# Mutations in a minibinder against a DUF4258 protein

The starting design is a 65-residue helical minibinder, modelled against a DUF4258 domain-containing protein from Erysipelotrichales.

Target sequence: MDLTSKVKEIRKFAKFGLVQFSKHCHERGLERGLSQLMILDMLTDNNNTIAQYKEHYKGANHPSYVILAKCHQNKKYYHIVIYEEVSALGGRKFSVSTVYQPSQNYFSHNGRYLKKKKDRLTTAHH

Starting binder sequence: MYGEEDARAAAEALRARGEPPTGDAIDDEMARLEGVDVDKLSPEERRLRRYRRRRLRDFVREELP

Structure prediction before any mutation:
Amino acid sequence: MDLTSKVKEIRKFAKFGLVQFSKHCHERGLERGLSQLMILDMLTDNNNTIAQYKEHYKGANHPSYVILAKCHQNKKYYHIVIYEEVSALGGRKFSVSTVYQPSQNYFSHNGRYLKKKKDRLTTAHH
Amino acid sequence: MYGEEDARAAAEALRARGEPPTGDAIDDEMARLEGVDVDKLSPEERRLRRYRRRRLRDFVREELP
Repeated sequence: MDLTSKVKEIRKFAKFGLVQFSKHCHERGLERGLSQLMILDMLTDNNNTIAQYKEHYKGANHPSYVILAKCHQNKKYYHIVIYEEVSALGGRKFSVSTVYQPSQNYFSHNGRYLKKKKDRLTTAHH
Repeated sequence: MYGEEDARAAAEALRARGEPPTGDAIDDEMARLEGVDVDKLSPEERRLRRYRRRRLRDFVREELP
């Protein structure tokens, strides 16, 4: 998978407003001070990276991506979880499932790099 | 609900009917094909729809022949 190309693709969809949001994602974003338009704007940033990629989202054959993006209004970094599926019209669509601040236990550099397994041992007690 | 391929397909359908593929027309066509009830959109969804319709004007200019 070429993640650089996928990041560019997601930015283009976001640039044209062609990204979906769940009602749940909207409500959680508001609790964190983020509107859907703010999240959409964050997805258009040229500095975004994919911090994690998975081939399956919640047991379905839907690729999912964890986008590291910065909110320019509050200067905080967020993980935006977005998944890819086929639209009712037969095209690709991207849907935001959730937004949160990166886990300090699992990621370094403000959420950019997944930590090595040894560096995550403090969470193994769970 | 809508991706870039959907916007292209909507524009092509409009052109095939002799209708201009404006940003608004493309958005309306996608909503019709998906069966979206615009009267039931939340305020946030309406704001996203307005944003998307404006950006689809740029899509017509930049991405369509």

Binder helix 1 forms salt bridges from E4 to target K12 and from E5 to target R92, while D6 hydrogen-bonds to target S87. In helix 2, L33 rests against target L89. Helix 3 covers a long stretch of the surface: E44 meets target H26 and Q36, and L48 and Y51 flank target L37. Further along, R52, R55 and F59 lie over target K15 to L18, and E62 and E63 pair with target K15 and K12.

All structures and outcomes here are model predictions, and experiments might show different effects on binding. Each round mutates the template, meaning the best design so far, and is compared with it.

## Round 1: Y51E and R52K

With Y51E and R52K, the binder is inferior by the score. The ring of Y51 spans target G17, L37 and L40, whereas glutamate reaches only L37. K52 gives up target L18 but hydrogen-bonds to Q20 and the V19 backbone. These bonds probably fail to repay the lost nonpolar cover, and the starting design remains the template.

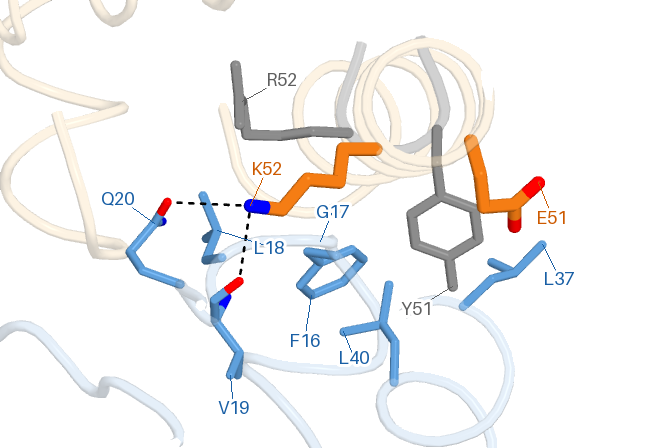
Y51E and R52K near target G17, V19, Q20 and L37, with old side chains in gray, new ones in orange and target residues in blue. These views use one predicted model apiece and draw its polar contacts as dashes; the text counts only contacts that most of the models share.

## Round 2: Y2E and D58L

The pair Y2E and D58L is predicted to be harmless, scoring about level with the template. Both original residues only graze the target. E2 now hydrogen-bonds to target S87 and, through its backbone, to Q20, while L58 lies against target K15 and F16. Binder E44, however, loses target H26 and its bond to the Q36 backbone. Gains and losses may cancel, and neither mutation is kept.

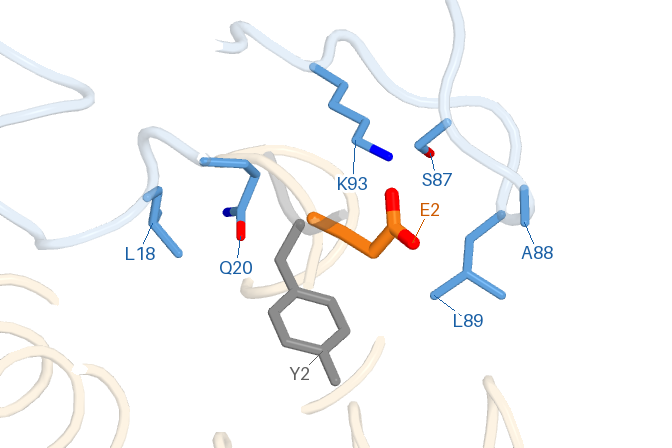
Y2E with target L18, Q20, S87 and K93.

## Round 3: D6Y and R52K

Combining D6Y with R52K is predicted to be very harmful, and the binder can no longer be placed reliably. In the template, D6 hydrogen-bonds to target S87 beside L89. Since K52 allowed a defined complex in round 1, suspicion falls on the tyrosine, which may be too bulky for this loop. Both are discarded.

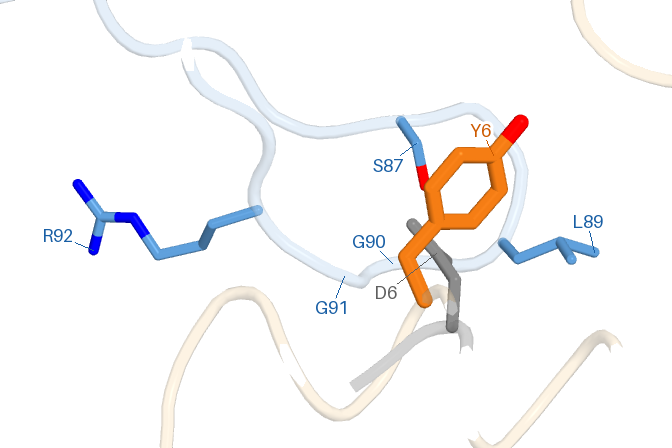
D6Y beside target S87, L89, G91 and R92.

## Round 4: Y51F, E62F and E63I

The variant carrying Y51F, E62F and E63I is far inferior by the score, and its position on the target is uncertain. F51 retains a ring for target L37 and L40, but nonpolar residues at 62 and 63 cannot form the salt bridges to target K15 and K12. That loss is a plausible cause, though the missing tyrosine hydroxyl may also matter. The template stands.

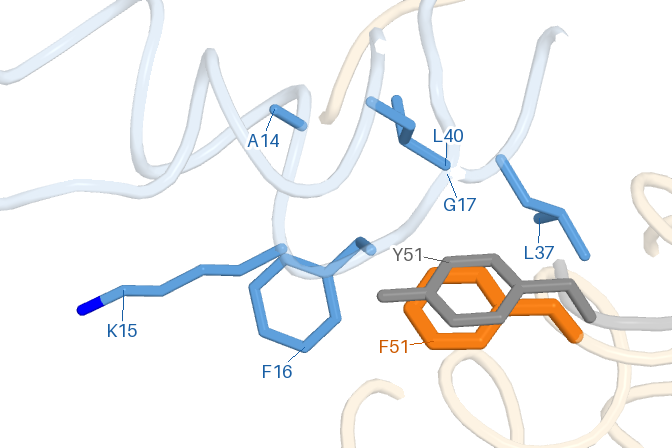
Y51F with target G17, L37 and L40.

## Round 5: E5D and F59M

Together, E5D and F59M are predicted to be strongly harmful, leaving no dependable model of the complex. E5 normally engages both the charge and the backbone of target R92, and aspartate may be too short to do so. Methionine removes the flat ring that F59 sets against target F16. Either change could be responsible, and neither is retained.

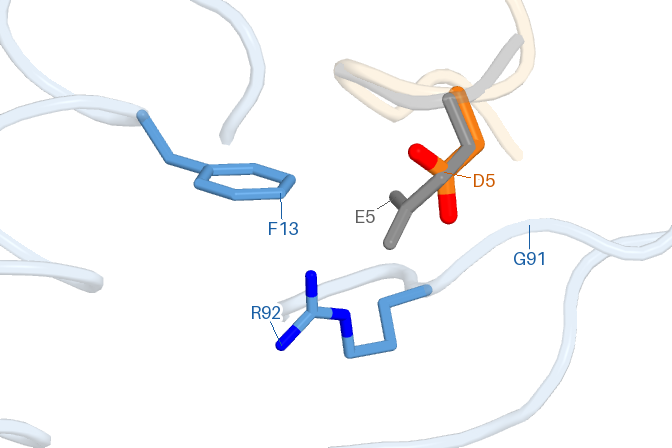
E5D near target F13, G91 and R92.

## Round 6: G3S, E44A and L48F

G3S, E44A and L48F give a design that is much inferior by the score and has no well-defined placement. Alanine cannot reproduce the hydrogen bond from E44 to the target Q36 backbone. Phenylalanine may crowd the site that L48 fills among target F21, Q36 and L37, while G3 has little target contact to lose. All three are dropped.

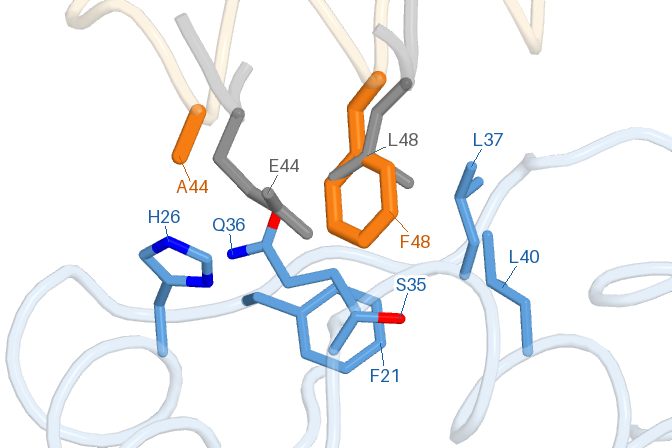
L48F and E44A with target F21, H26, Q36 and L37.

## Round 7: E44M and L48Y

The prediction for E44M with L48Y is harmful. M44 still touches target H26 and Q36 but lacks the backbone hydrogen bond. Y48 leaves target Q36 and L37 for V19, F21 and L40, bonding to the backbone of G17 and V19, and binder R52 loses target L18. The larger ring apparently finds room at the cost of existing contacts. The template is unchanged.

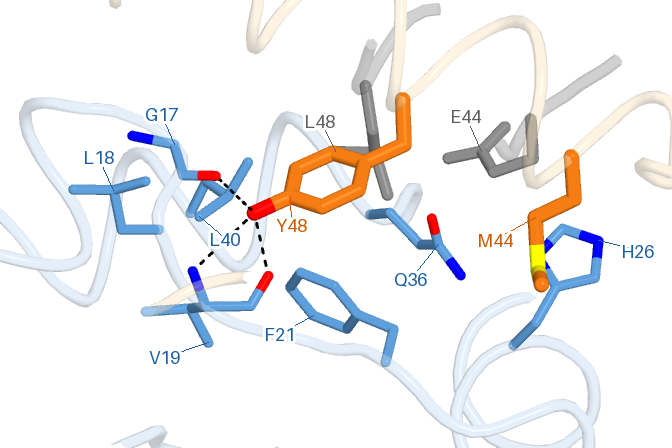
L48Y and E44M among target G17, V19, F21, H26 and Q36.

## Round 8: E4Y and R55L

Introducing E4Y and R55L makes the binder superior by the score. Y4 gives up the salt bridge to target K12 but stays against K12 and F13 and extends to F16 and L18. L55 keeps target F16 and loses K15. Binder A7 and L56 also gain target L18, and binder R8 no longer sits near the like charge of K12.

Fuller burial of the nonpolar patch is a likely explanation, although the two mutations are not separated. Both enter the new template.

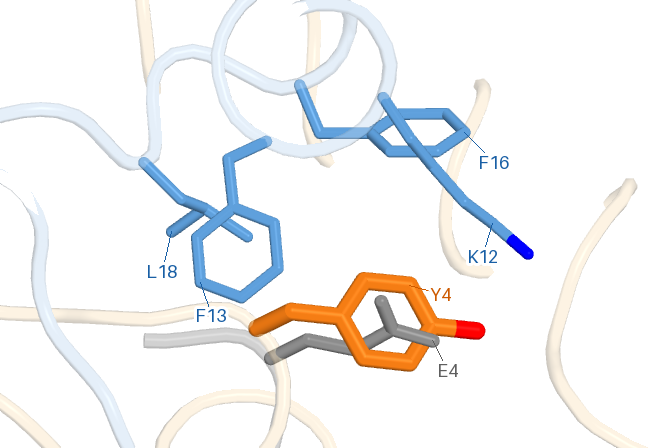
E4Y against target K12, F13, F16 and L18.

## Round 9: G3T, A7V and F59L

The set G3T, A7V and F59L is predicted to be very harmful. The binder shifts on the target: T3 stays marginal, V7 loses the contact alanine had with target L18, and L59 touches target F16 and L18. Although binder M1 gains backbone bonds to target G17 and V19, E5 loses its salt bridge and hydrogen bond to target R92. The added bulk near the N-terminus may displace helix 1. None of the set is kept.

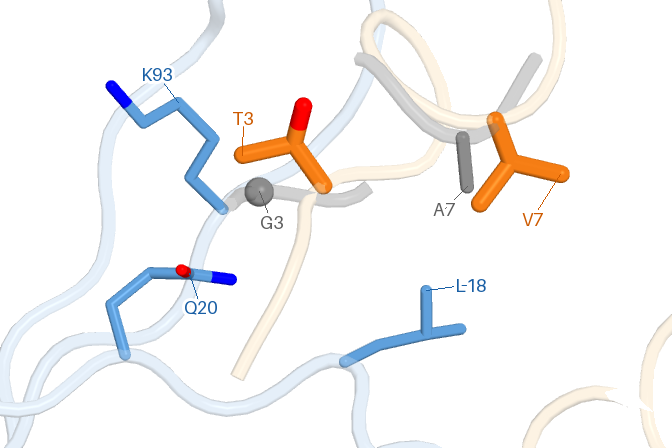
G3T and A7V near target L18, Q20 and K93, with the old binder laid onto the new pose.

## Round 10: M30G, E44D and L56H

By the score, the design with M30G, E44D and L56H is far inferior, and the model cannot settle on a placement. M30 and L56 both cover target L18 in the template; glycine removes one side chain and histidine makes the other more polar. Glycine may also weaken helix 2, and D44 may fall short of target H26 and Q36. The round 8 template stays.

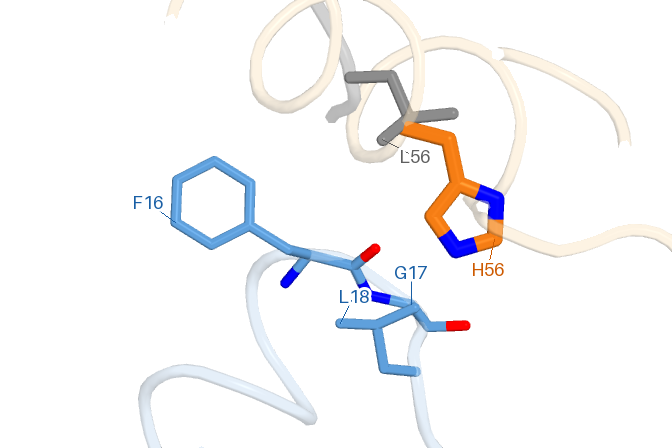
L56H beside target F16, G17 and L18.

## Round 11: L55T and E62I

L55T paired with E62I is predicted to be highly harmful. T55 remains against target F16 and adds a hydrogen bond to its backbone, but I62 makes no lasting contact where glutamate paired with target K15. The lost salt bridge may be the main cost, as suspected in round 4, and both β-branched residues are also poor helix formers. The pair is set aside.

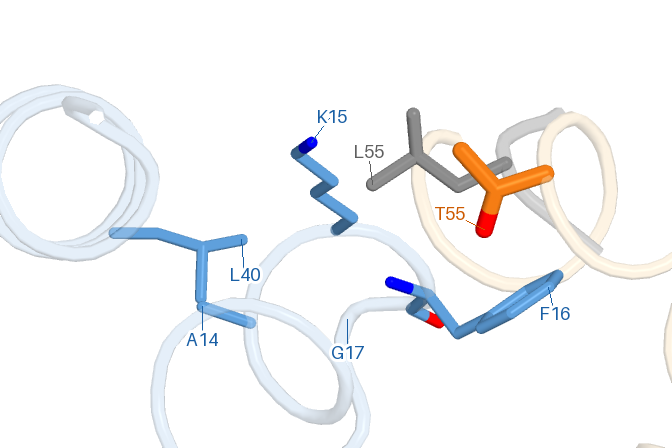
L55T with target K15, F16 and G17.

## Round 12: M1K, L33Y and L55M

Making M1K, L33Y and L55M yields a binder that is inferior by the score. Each new residue preserves its predecessor's contact: K1 bonds through its backbone to target Q20, Y33 meets target L89 and M55 meets target F16. Neighbouring binder residues trade a few partners, but the contacts do not clearly explain the decline. The mutations are not carried forward.

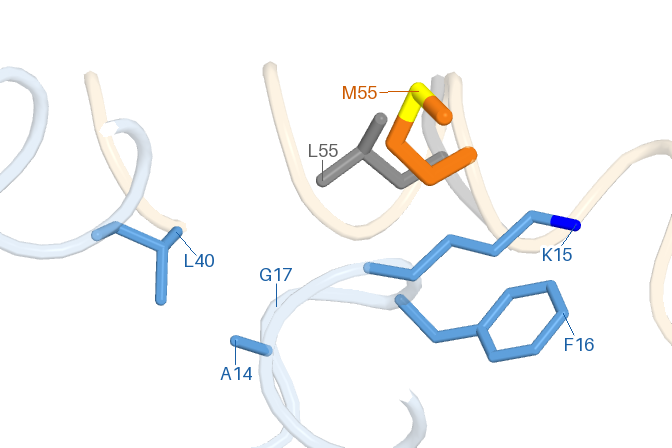
L55M next to target K15, F16 and G17.

## Round 13: A7L and R52T

The combination of A7L and R52T is predicted to be harmful. L7 touches target L18, as alanine already does, while the short T52 loses the contact of arginine with target G17. Helix 3 also gives up contacts from binder E44, L48 and L56 to target H26, F21 and L18, respectively, which suggests that it sits less snugly. The template is retained.

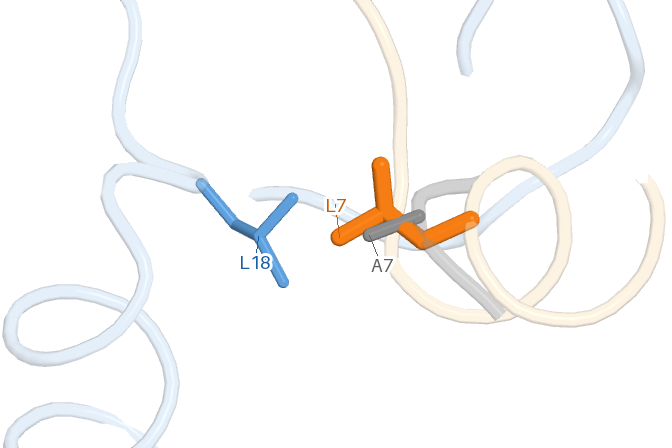
A7L and target L18.

## Round 14: L48V and R52Y

With L48V and R52Y, the design is greatly inferior by the score and lacks a trustworthy bound arrangement. Valine may not reach target F21 and L37 as leucine does. Tyrosine puts a rigid ring where a flexible arginine lies over target G17. Their separate effects are unknown, and both are rejected.

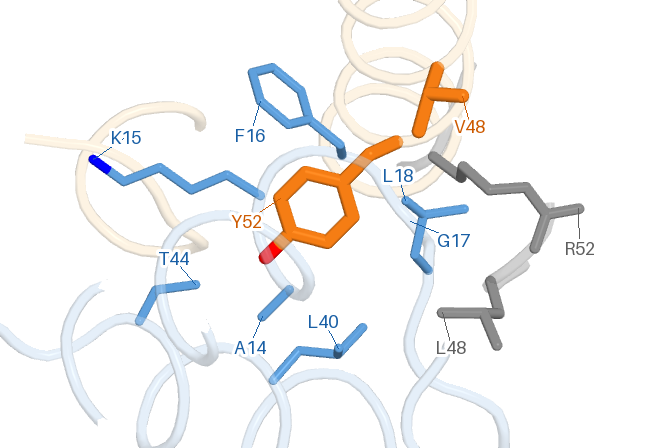
R52Y and L48V near target F16, G17, L18 and L40.

## Round 15: G3P, D6N and E44Q

As a group, G3P, D6N and E44Q are predicted to be harmless, with no clear gain. P3 remains peripheral. N6 keeps the hydrogen bond to target S87 and adds bonds to the G91 and R92 backbone, and Q44 keeps the bond to the target Q36 backbone. Binder E5 loses its bond to the R92 backbone, and E63 its salt bridge to target K12.

Shape and hydrogen bonding thus seem to matter more than charge at binder positions 6 and 44. The template does not change.

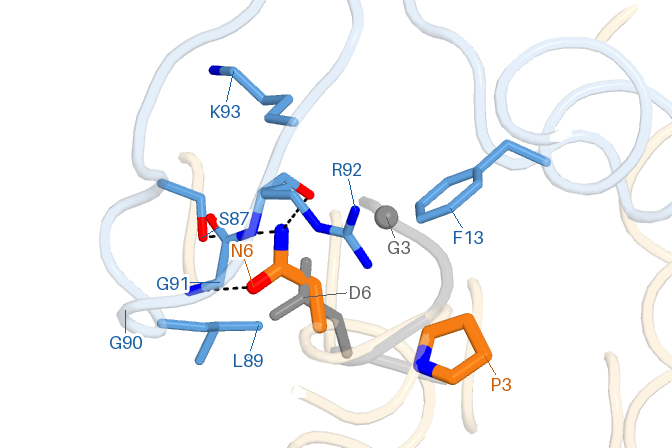
D6N and G3P with target F13, S87, G91 and R92.

## Round 16: E5M, E34I and L56W

The mutations E5M, E34I and L56W are predicted to be severely harmful, and no convincing complex emerges. Methionine cannot supply the salt bridge or side-chain hydrogen bond that E5 makes with target R92. E34 only skirts target A88 and L89, while tryptophan may be too large where L56 meets target L18. As in round 5, altering E5 accompanies a large loss without being isolated. Nothing is kept.

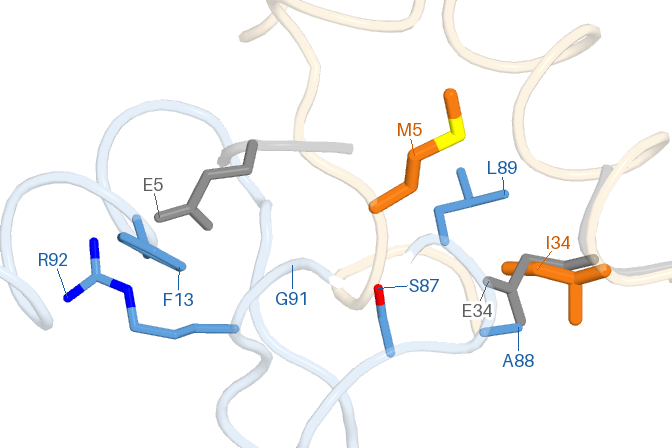
E5M and E34I near target A88, L89 and R92, with the variant laid onto the earlier design's pose.

## Round 17: M1F, F59I and E63N

A binder with M1F, F59I and E63N is far inferior by the score. F1 lies against target L18 and Q20, but I59 only brushes target F16, and N63 loses both F16 and the salt bridge to target K12. Binder E62 also parts from target K15. The end of helix 3 appears to lose its hold, so the template stays as it is.

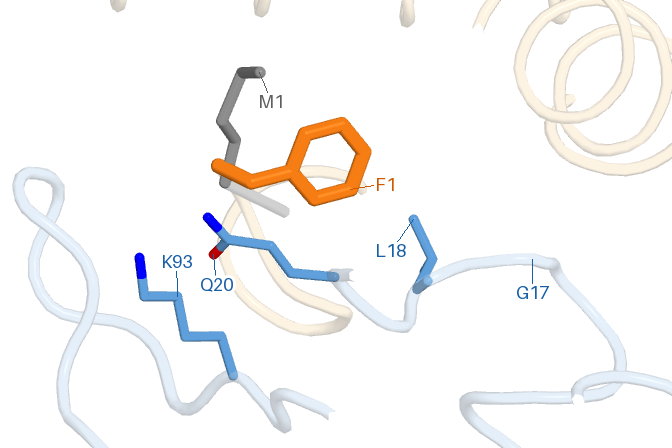
M1F with target G17, L18, Q20 and K93.

## Round 18: Y4E and R52N

Y4E together with R52N is predicted to be very harmful, and the binder's placement becomes unreliable. Glutamate removes the ring covering target K12, F13, F16 and L18, and asparagine may be too short to reach target G17. The starting design has a defined placement with E4, so N52, or the combination with L55, probably contributes. Neither mutation is adopted.

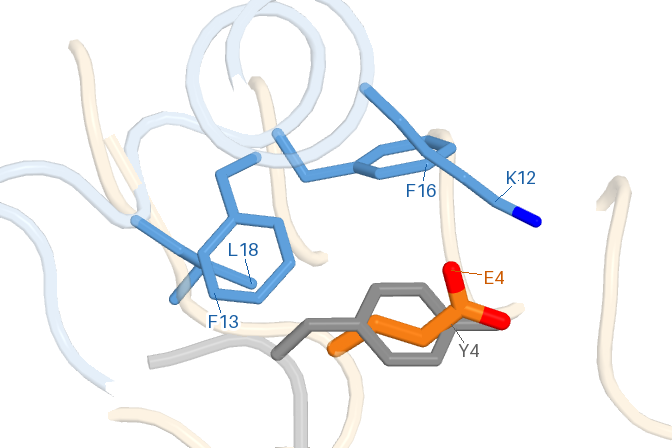
Y4E near target K12, F13, F16 and L18, with the variant laid onto the earlier design's pose.

## Round 19: Y4M, M30V and L55R

The trio Y4M, M30V and L55R is predicted to be helpful. M4 covers the same target residues as tyrosine, so an aromatic ring seems unnecessary there. V30 touches target L89, where methionine touched L18. The restored R55 lies along target K15 and F16 and hydrogen-bonds to the K15 backbone, while binder Y51 and R52 regain target G17 and L18, respectively. No single mutation can be credited, and all three are kept.

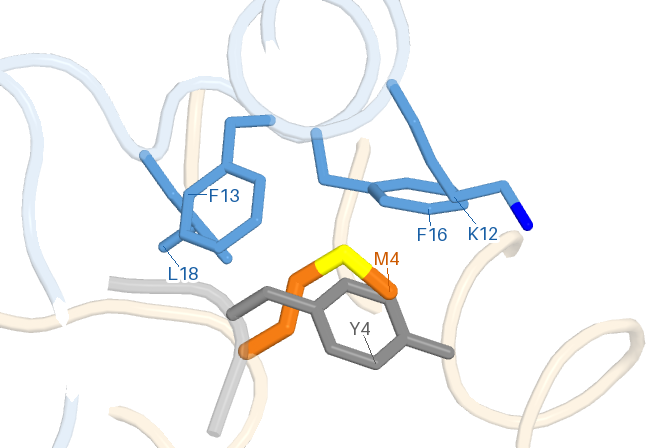
Y4M against target K12, F13, F16 and L18.

## The final design

The round 19 design is the best overall. It is far superior to the start by the score, and its interface is predicted with confidence. Because position 55 returns to arginine, the only net mutations are E4M and M30V.

Final binder sequence: MYGMEDARAAAEALRARGEPPTGDAIDDEVARLEGVDVDKLSPEERRLRRYRRRRLRDFVREELP

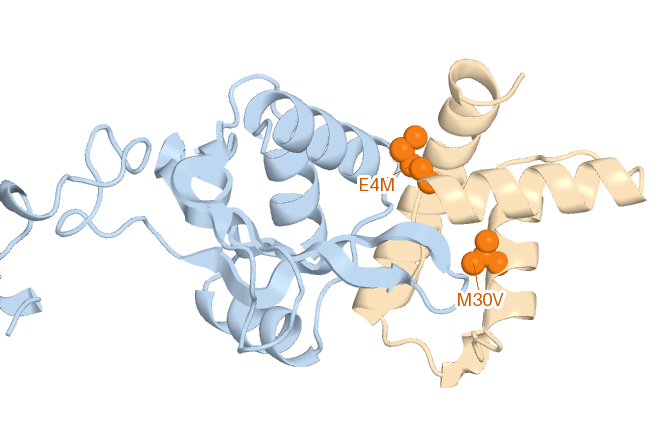
The whole final complex, with the target in pale blue, the binder in pale orange and side chains that differ from the start as orange spheres.

## What the predictions favor on this target

The predictions favor nonpolar cover of target F13, F16 and L18, with methionine or tyrosine at binder position 4 and phenylalanine at 59. Valine at 30 and leucine at 33 suit target L89. Along helix 3, the preferred residues are leucine at 48 against target F21 and L37, tyrosine at 51 over G17, L37 and L40, and arginine at 52 over G17 and L18. Arginine at 55 adds a backbone hydrogen bond in the best design, though leucine is workable.

Around these contacts, the predictions favor glutamates at binder positions 5, 62 and 63, facing target R92, K15 and K12. Positions 6 and 44 appear to need hydrogen-bonding side chains of the original length, whether acid or amide.

The changes to avoid are loss of those three glutamates, a bulky ring at 6, larger residues at 7, and replacements at 48, 51, 52 or 59. Every variant with such a change is inferior by the score, even when it adds contacts elsewhere. Because mutations are always tested in combination, these preferences remain inferences.